Client: The target is the homeodomain-like protein from Agaricales.

Target sequence: MDLVPSTTRQRRPWTEEEDTLLRRAVAIEDGDSASPSKWYAIARHVPGRSNKDCRKRWFAKMVSNVVKGGWAPDEDARLIHAIENYGTRWSIVASCVQTRSSDQCAKRWTDTLNPAIDRRCWSPDEDALLVQAVAKYGRVWTRIVKTHFPGRTGLAAKNRCAHSSLRGECV

Starting minibinder: GLMEKYRRFRARLQIFRRAEREYGLNDPRYLAAAGEAVEAFYAWMVALRELRAVMRDRGRSDEFERRLRAAMREERRRQQ

This is the structural model for those sequences.
Amino acid sequence: MDLVPSTTRQRRPWTEEEDTLLRRAVAIEDGDSASPSKWYAIARHVPGRSNKDCRKRWFAKMVSNVVKGGWAPDEDARLIHAIENYGTRWSIVASCVQTRSSDQCAKRWTDTLNPAIDRRCWSPDEDALLVQAVAKYGRVWTRIVKTHFPGRTGLAAKNRCAHSSLRGECV
Amino acid sequence: GLMEKYRRFRARLQIFRRAEREYGLNDPRYLAAAGEAVEAFYAWMVALRELRAVMRDRGRSDEFERRLRAAMREERRRQQ
């Protein structure tokens, strides 16, 4: 079925909703496995995505984190455990994590893991303010979030500005 | 509730700690335990952030934080 009228263009980007469904599906079907294998069962939870699509997406997220110098799940778990016991005493925390420096631990916590991070969806009002802030300050993400979006991270603002609904608006 | 999510997070963290002692770095069981602990942490954090916002709106943040810290200390003690 390779004819031009086909509506089967299969390389649509994954949405946040689809990623959430995938994450939940893996937890339901293979929750105790580090290497999920029940991809047919998992795919039943994600409309419009095949078992191969779900498997590829799952491992792409894992590989992407490692390739970008991201934190592996075991490093995050050791960091979380250390902070639970010692708070933000970064020298002690880093010695518990063993694979990351004090500065890396502080940055990972501040940018990604800290419970004070505002992870809510961006509202239309917030999107408009983000566009205006980029126009005024340029792509100085730390300044933008400190000034206008307390609780958001510079990474979240950068990613939101790059999102297809705002692409081209953030000059 | 909030303390149920915290209790689950602590339990998954203990499972991760045992897996860390028992399995190698690339063992699927170690990696699964780590992922489960991180996901339980996120679930607890989302609930905590939402409840903090409610308590801030009601002017009860200080009392809430004191009660929260006490409950968390008690739960950590029970799991020792």
């Amino acid at each position: 079925m390779d004819l031009v009228p086909s509506t089967t263009r299969q390389r649509r980007p994954w949405t946040e909703e689809e990623d959430t469904l995938l994450r939940r599906a893996v937890a339901i079907e293979d929750g105790d496995s580090a290497s999920p294998s029940k991809w047919y069962a998992i795919a039943r939870h994600v409309p419009g995505r095949s078992n191969k699509d779900c498997r590829k997406r799952w491992f792409a997220k894992m590989v992407s984190n490692v390739v970008k110098g991201g934190w592996a799940p075991d490093e995050d778990a050791r960091l979380i455990h250390a902070i639970e016991n010692y708070g933000t005493r970064w020298s002690i925390v880093a010695s518990c994590v063993q694979t990351r420096s004090s500065d890396q631990c502080a940055k990972r916590w501040t940018d990604t893991l800290n419970p004070a991070i505002d992870r809510r969806c961006w509202s239309p009002d917030e999107d408009a303010l983000l566009v205006q802030a980029v126009a005024k300050y340029g792509r100085v993400w730390t300044r933008i979030v400190k000034t206008h979006f307390p609780g958001r991270t510079g990474l979240a603002a950068k990613n939101r500005c790059a999102h297809s609904s705002l692409r081209g608006e953030c000059v | 509730g909030l303390m149920e999510k915290y209790r689950r997070f602590r339990a998954r963290l203990q499972i991760f700690r045992r897996a860390e002692r028992e399995y190698g770095l690339n063992d699927p069981r170690y990696l699964a335990a780590a992922g489960e602990a991180v996901e339980a942490f996120y679930a607890w954090m989302v609930a905590l952030r939402e409840l903090r916002a409610v308590m801030r709106d009601r002017g009860r943040s200080d009392e809430f934080e004191r009660r929260l810290r006490a409950a968390m200390r008690e739960e950590r003690r029970r799991q020792q």

Consultant: All structures and outcomes here come from computation, not from measurement.

Client: The first round makes the binder substitution A32Y. What happens?

Consultant: Computed binding goes down. The binder's A32, on helix 2, has no stable contact with the target, yet with tyrosine the binder cannot be placed reliably. The ring may crowd the target, though no contact shows this. The starting design remains the reference, meaning the best so far.

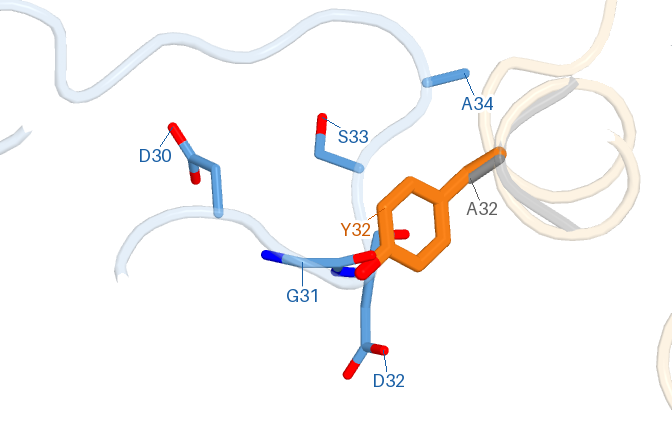
A32Y laid onto the earlier pose, with the old side chain gray, the new one orange and target residues D30 to A34 blue. Here and below, any dashes link polar atoms that lie close in one sampled model; the discussion ignores those that don't recur across predictions.

Client: What about R49S?

Consultant: It is predicted to bind better. On helix 2, R49 forms a salt bridge with target D118 but also sits near the positive target R120. Serine hydrogen-bonds to target D118 and the backbone of R119. The pose shifts, bringing binder A53 against R120, while binder Y6 loses its hydrogen bond to target E84. A small, neutral side chain probably suits this mixed-charge loop by easing repulsion. R49S enters the reference.

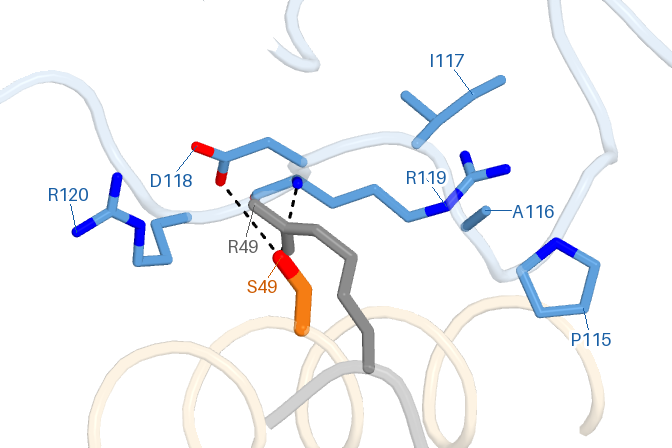
R49S beside the target stretch from P115 to R120.

Client: How does V38F fare?

Consultant: The modelled interface deteriorates sharply. V38, on helix 2, rests against target D76 and A77, and phenylalanine leaves no dependable arrangement of the complex. The helices probably lie too close here for a ring.

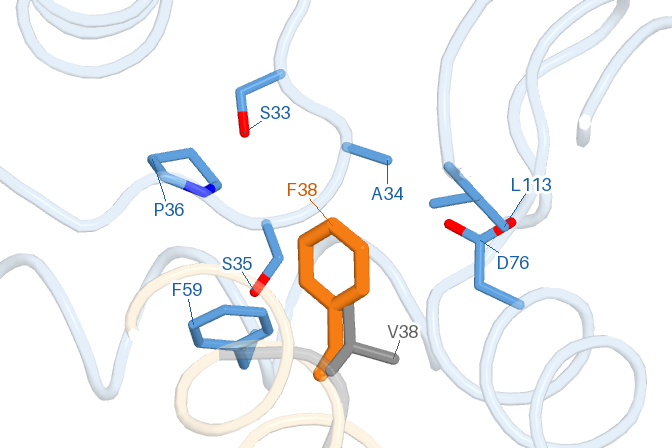
V38F laid onto the earlier pose, with target P36, F59, D76 and L113.

Client: And V38E?

Consultant: It comes out far behind in the prediction, again without a trustworthy pose. Glutamate would put negative charge beside target D76. Together, these two rounds suggest a site for something compact and nonpolar, and V38 stays.

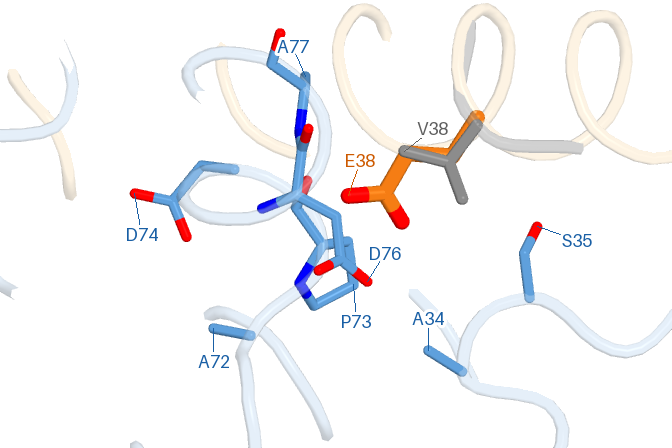
V38E laid onto the earlier pose, with target D74, D76 and A77.

Client: What does F41I do?

Consultant: Computed binding goes down steeply. F41, on helix 2, covers a hydrophobic patch of target I80, W109, L113 and P115, and with isoleucine the binder's placement becomes uncertain. Hydrophobicity alone seems insufficient, since a branched chain lacks the ring's breadth. F41 is kept.

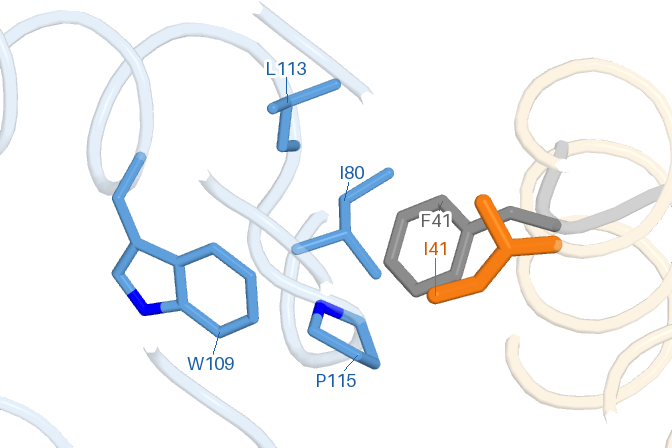
F41I laid onto the earlier pose, among target I80, W109, L113 and P115.

Client: What comes of L25R+E39K+M45R?

Consultant: The modelled interface improves. M45 lies against target L113, P115 and R119. Arginine keeps the latter two contacts and hydrogen-bonds to the backbone of target T112 and L113, at a helix end where carbonyls are typically available.

In the binder's loop, L25 has no lasting contact, whereas R25 hydrogen-bonds to target Q98 and leans on target R78. Both new arginines sit near positive target residues, so their hydrogen bonds may outweigh the repulsion. Position 39 stays out of the interface, and binder Y6 regains its bond to target E84. No substitution can be credited alone, and all three join the reference.

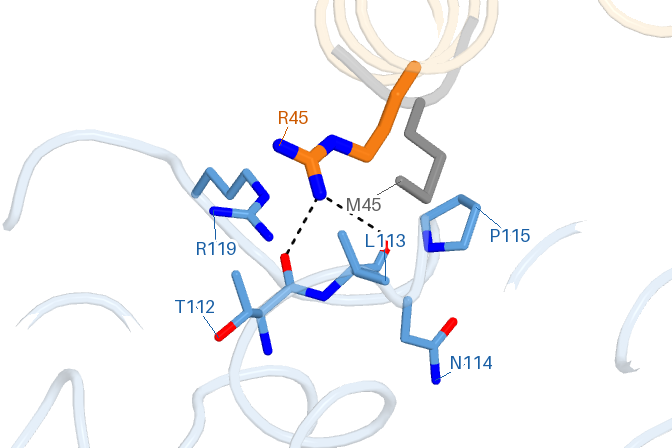
M45R with target T112, L113, N114, P115 and R119.

Client: What is the effect of R25D?

Consultant: The design is predicted to bind far worse, and no reliable pose emerges. Aspartate might look like a partner for target R78, but it probably lacks the reach to replace arginine's contacts with R78 and Q98. R25 stays.

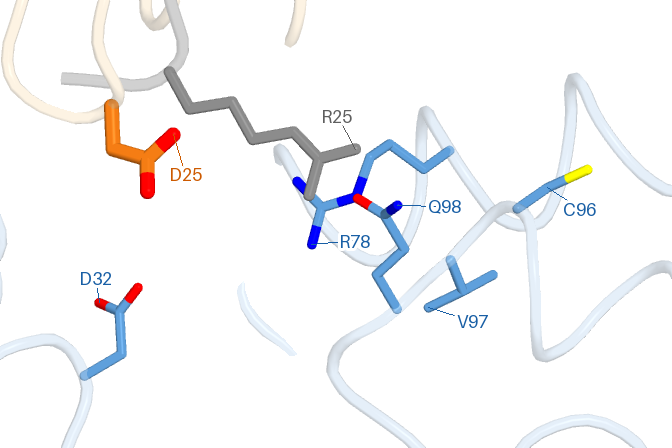
R25D laid onto the earlier pose, with target R78, C96, V97 and Q98.

Client: How about F16L+F41R?

Consultant: This pair falls far behind in the prediction, and the binder sits differently. F16, on helix 1, lies against target A77 and R78, while leucine only grazes target V63. R41 abandons the hydrophobic patch for target N65 and V66. Burying a charge in that patch is probably costly, though either substitution could contribute. Neither is kept.

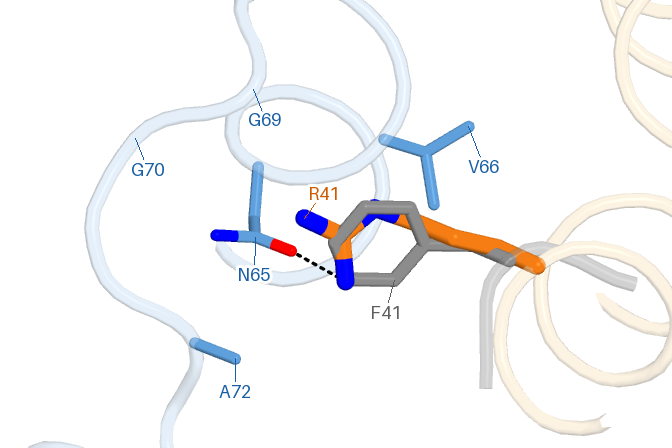
F41R with the old binder laid onto the new pose, near target N65 and V66.

Client: And F16L+N26P+F41R?

Consultant: Computed binding again drops far below the reference, with the binder displaced. L16 skims target V63 and V67, and R41 meets target N65 and V66, close to the positive R100. Binder loop position 26 makes no steady contact as either residue, and proline offers no rescue. The reference is unchanged.

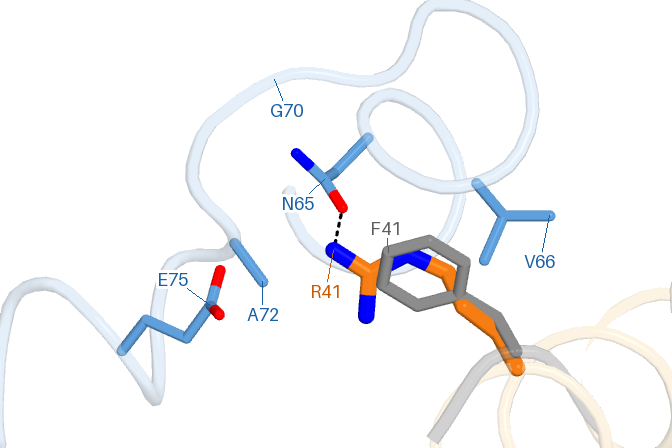
F41R with the old binder laid onto the new pose, near target N65, V66 and E75.

Client: Where does R25E+R45M land?

Consultant: It comes out behind in the prediction, with a shifted pose. E25 loses the contacts with target R78 and Q98. M45 still touches target L113, P115 and R119, but its side chain cannot donate arginine's hydrogen bonds. The decline is milder than with R25D alone, which the contacts do not explain. Both arginines remain.

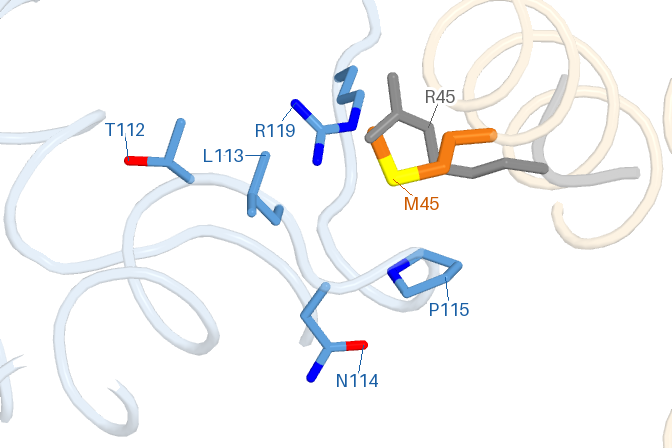
R45M with target T112, L113, P115 and R119.

Client: What about R25F?

Consultant: The modelled interface deteriorates badly. The pose moves, and phenylalanine finds no regular partner in place of target R78 and Q98. Bulk alone appears no substitute for arginine's long, hydrogen-bonding side chain, so the reference keeps R25.

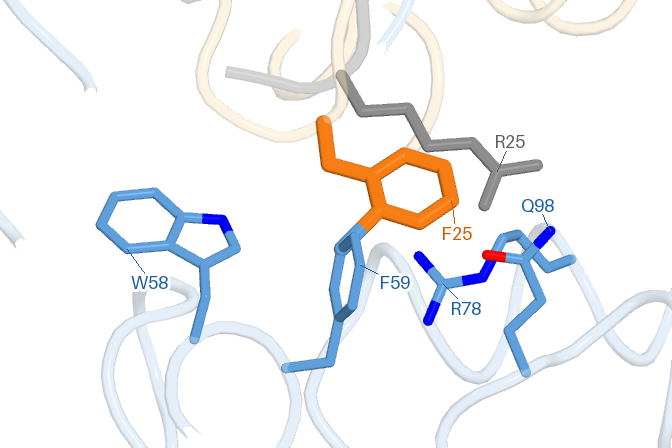
R25F with the old binder laid onto the new pose, near target W58, F59, R78 and Q98.

Client: How does L31Y+V46D do?

Consultant: Computed binding goes up. Both sit on helix 2. Like leucine, Y31 touches target D74, but it also lies against target F59 and hydrogen-bonds to its backbone. V46 has no consistent contact, while D46 just brushes target R119, perhaps with some charge attraction. Binder S49 gains a hydrogen bond to the backbone of target P115, as binder R45 loses its bond to L113. The effects cannot be separated, and both substitutions pass into the reference.

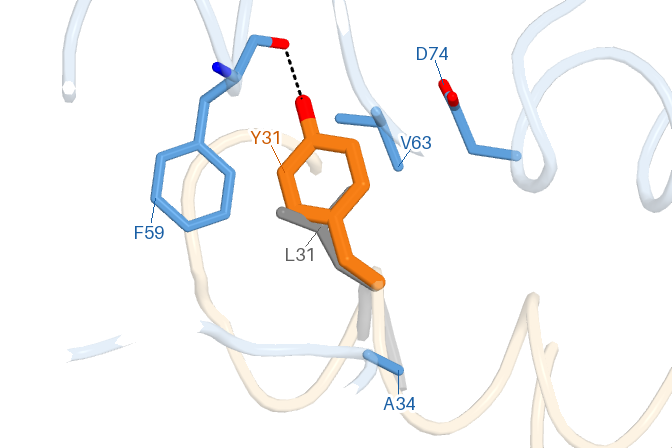
L31Y with the old binder laid onto the new pose, near target F59, V63 and D74.

Client: What happens with L13Y+A32L?

Consultant: It is predicted to bind much worse. L13, on helix 1, touches target H81 and E84, while tyrosine keeps only H81. Position 32 still has no stable contact. Elsewhere, binder F9, F41 and S49 lose contacts with target E84, W109 and P115, respectively. Added bulk may disturb how the helices seat, but either substitution could be responsible. Both are dropped.

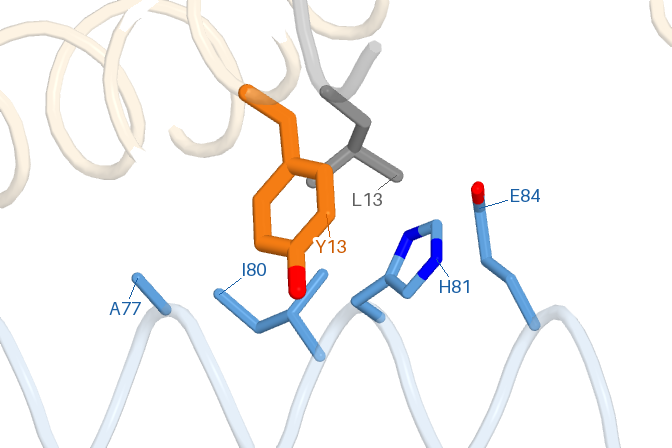
L13Y with target A77, I80, H81 and E84.

Client: And Y42I?

Consultant: Computed binding is about the same. Y42, on helix 2, touches target L113 and isoleucine does not, while binder S49 loses its bond to target P115. Those contacts appear dispensable. The reference retains Y42.

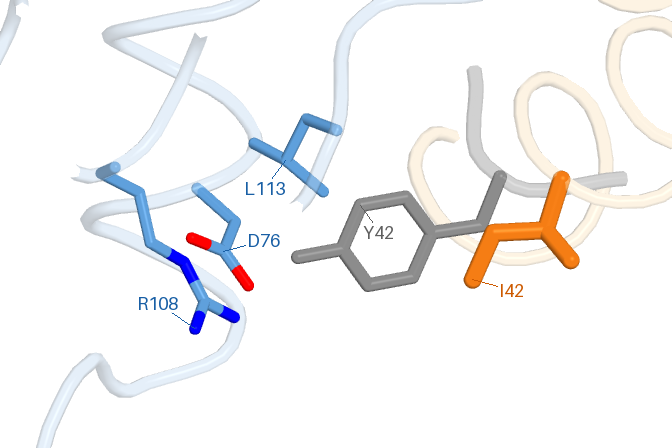
Y42I with target D76, R108 and L113.

Client: What does R52K bring?

Consultant: It comes out ahead in the prediction. R52 hydrogen-bonds to the backbone of target P115, whereas lysine lies along P115 and A116. Binder L48, E50 and A53 gain contacts with target P115, R120 and D118, respectively, although F41 loses P115. The slimmer side chain may let this part of helix 2 settle against the target loop. R52K joins the reference.

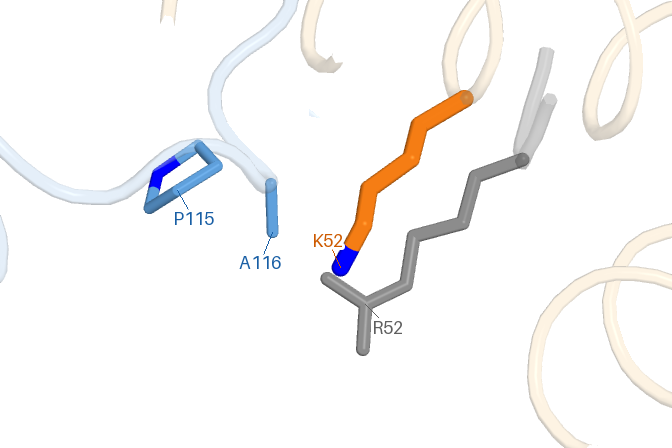
R52K beside target P115 and A116.

Client: How about F9K+A32F+R45D?

Consultant: The modelled interface deteriorates severely, leaving no credible pose. F9K puts a charge where a ring covers target I80 and E84. R45D removes the hydrogen-bond donor to the backbone of target T112, and A32F resembles the unfavorable A32Y. Any of them could contribute, and none is carried forward.

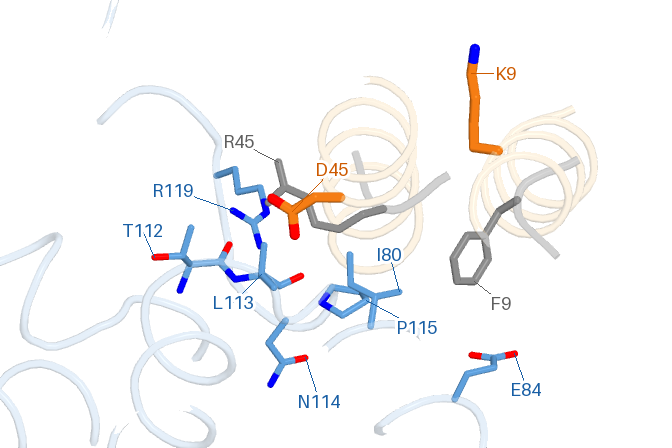
R45D and F9K laid onto the earlier pose, with target I80, E84, T112, P115 and R119.

Client: And F16H?

Consultant: The prediction is roughly level with the reference. Histidine keeps phenylalanine's contact with target A77 but loses R78, suggesting that a smaller, more polar ring is tolerated. F16 stays.

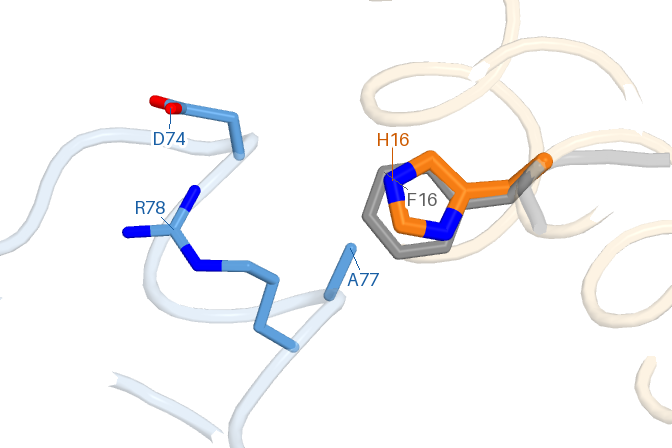
F16H with target D74, A77 and R78.

Client: Which design ranks highest overall?

Consultant: The one carrying L25R+L31Y+E39K+M45R+V46D+R49S+R52K. It is predicted to bind far better than the start, and its interface is modelled with confidence.

Final sequence: GLMEKYRRFRARLQIFRRAEREYGRNDPRYYAAAGEAVKAFYAWRDALSELKAVMRDRGRSDEFERRLRAAMREERRRQQ

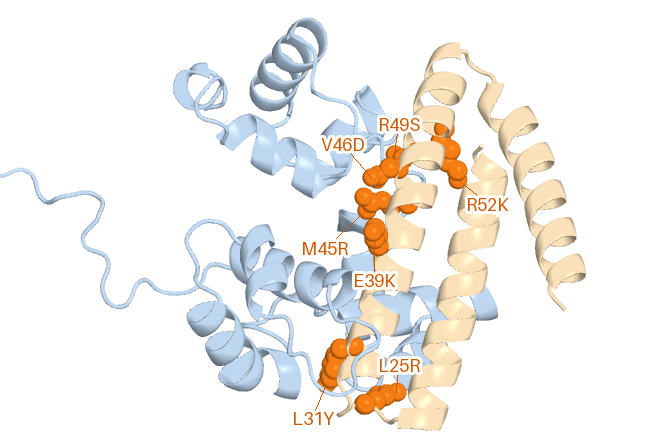
The whole final complex, with the target pale blue, the binder pale orange and side chains that differ from the start as orange spheres.

Client: So what does this target want from a binder?

Consultant: The predictions favor a closely fitted nonpolar center on helix 2, with aromatic F41 over target I80 and L113, and compact V38 against target D76 and A77. On helix 1, binder F9 and L13 cover target I80, H81 and E84. Binder Y6, R10 and R76 make polar contacts with E84, though no round tests them.

Around that center, they favor arginine at binder position 25, reaching target Q98, and probably at 45, bonding to the backbone of target T112. Along the target loop from P115 to R120, small, polar S49 and slender K52 are each preferred to arginine. Binder Y31 and D46 are supported only as a pair, while positions 16 and 42 tolerate histidine and isoleucine.

They disfavor a large or acidic residue at binder position 38, losing the ring at 41, an acid or phenylalanine at 25, and tyrosine at 32. Charge alone is a poor guide, since the modelled interface accepts a nearby like charge at 25 yet improves when serine replaces arginine at 49.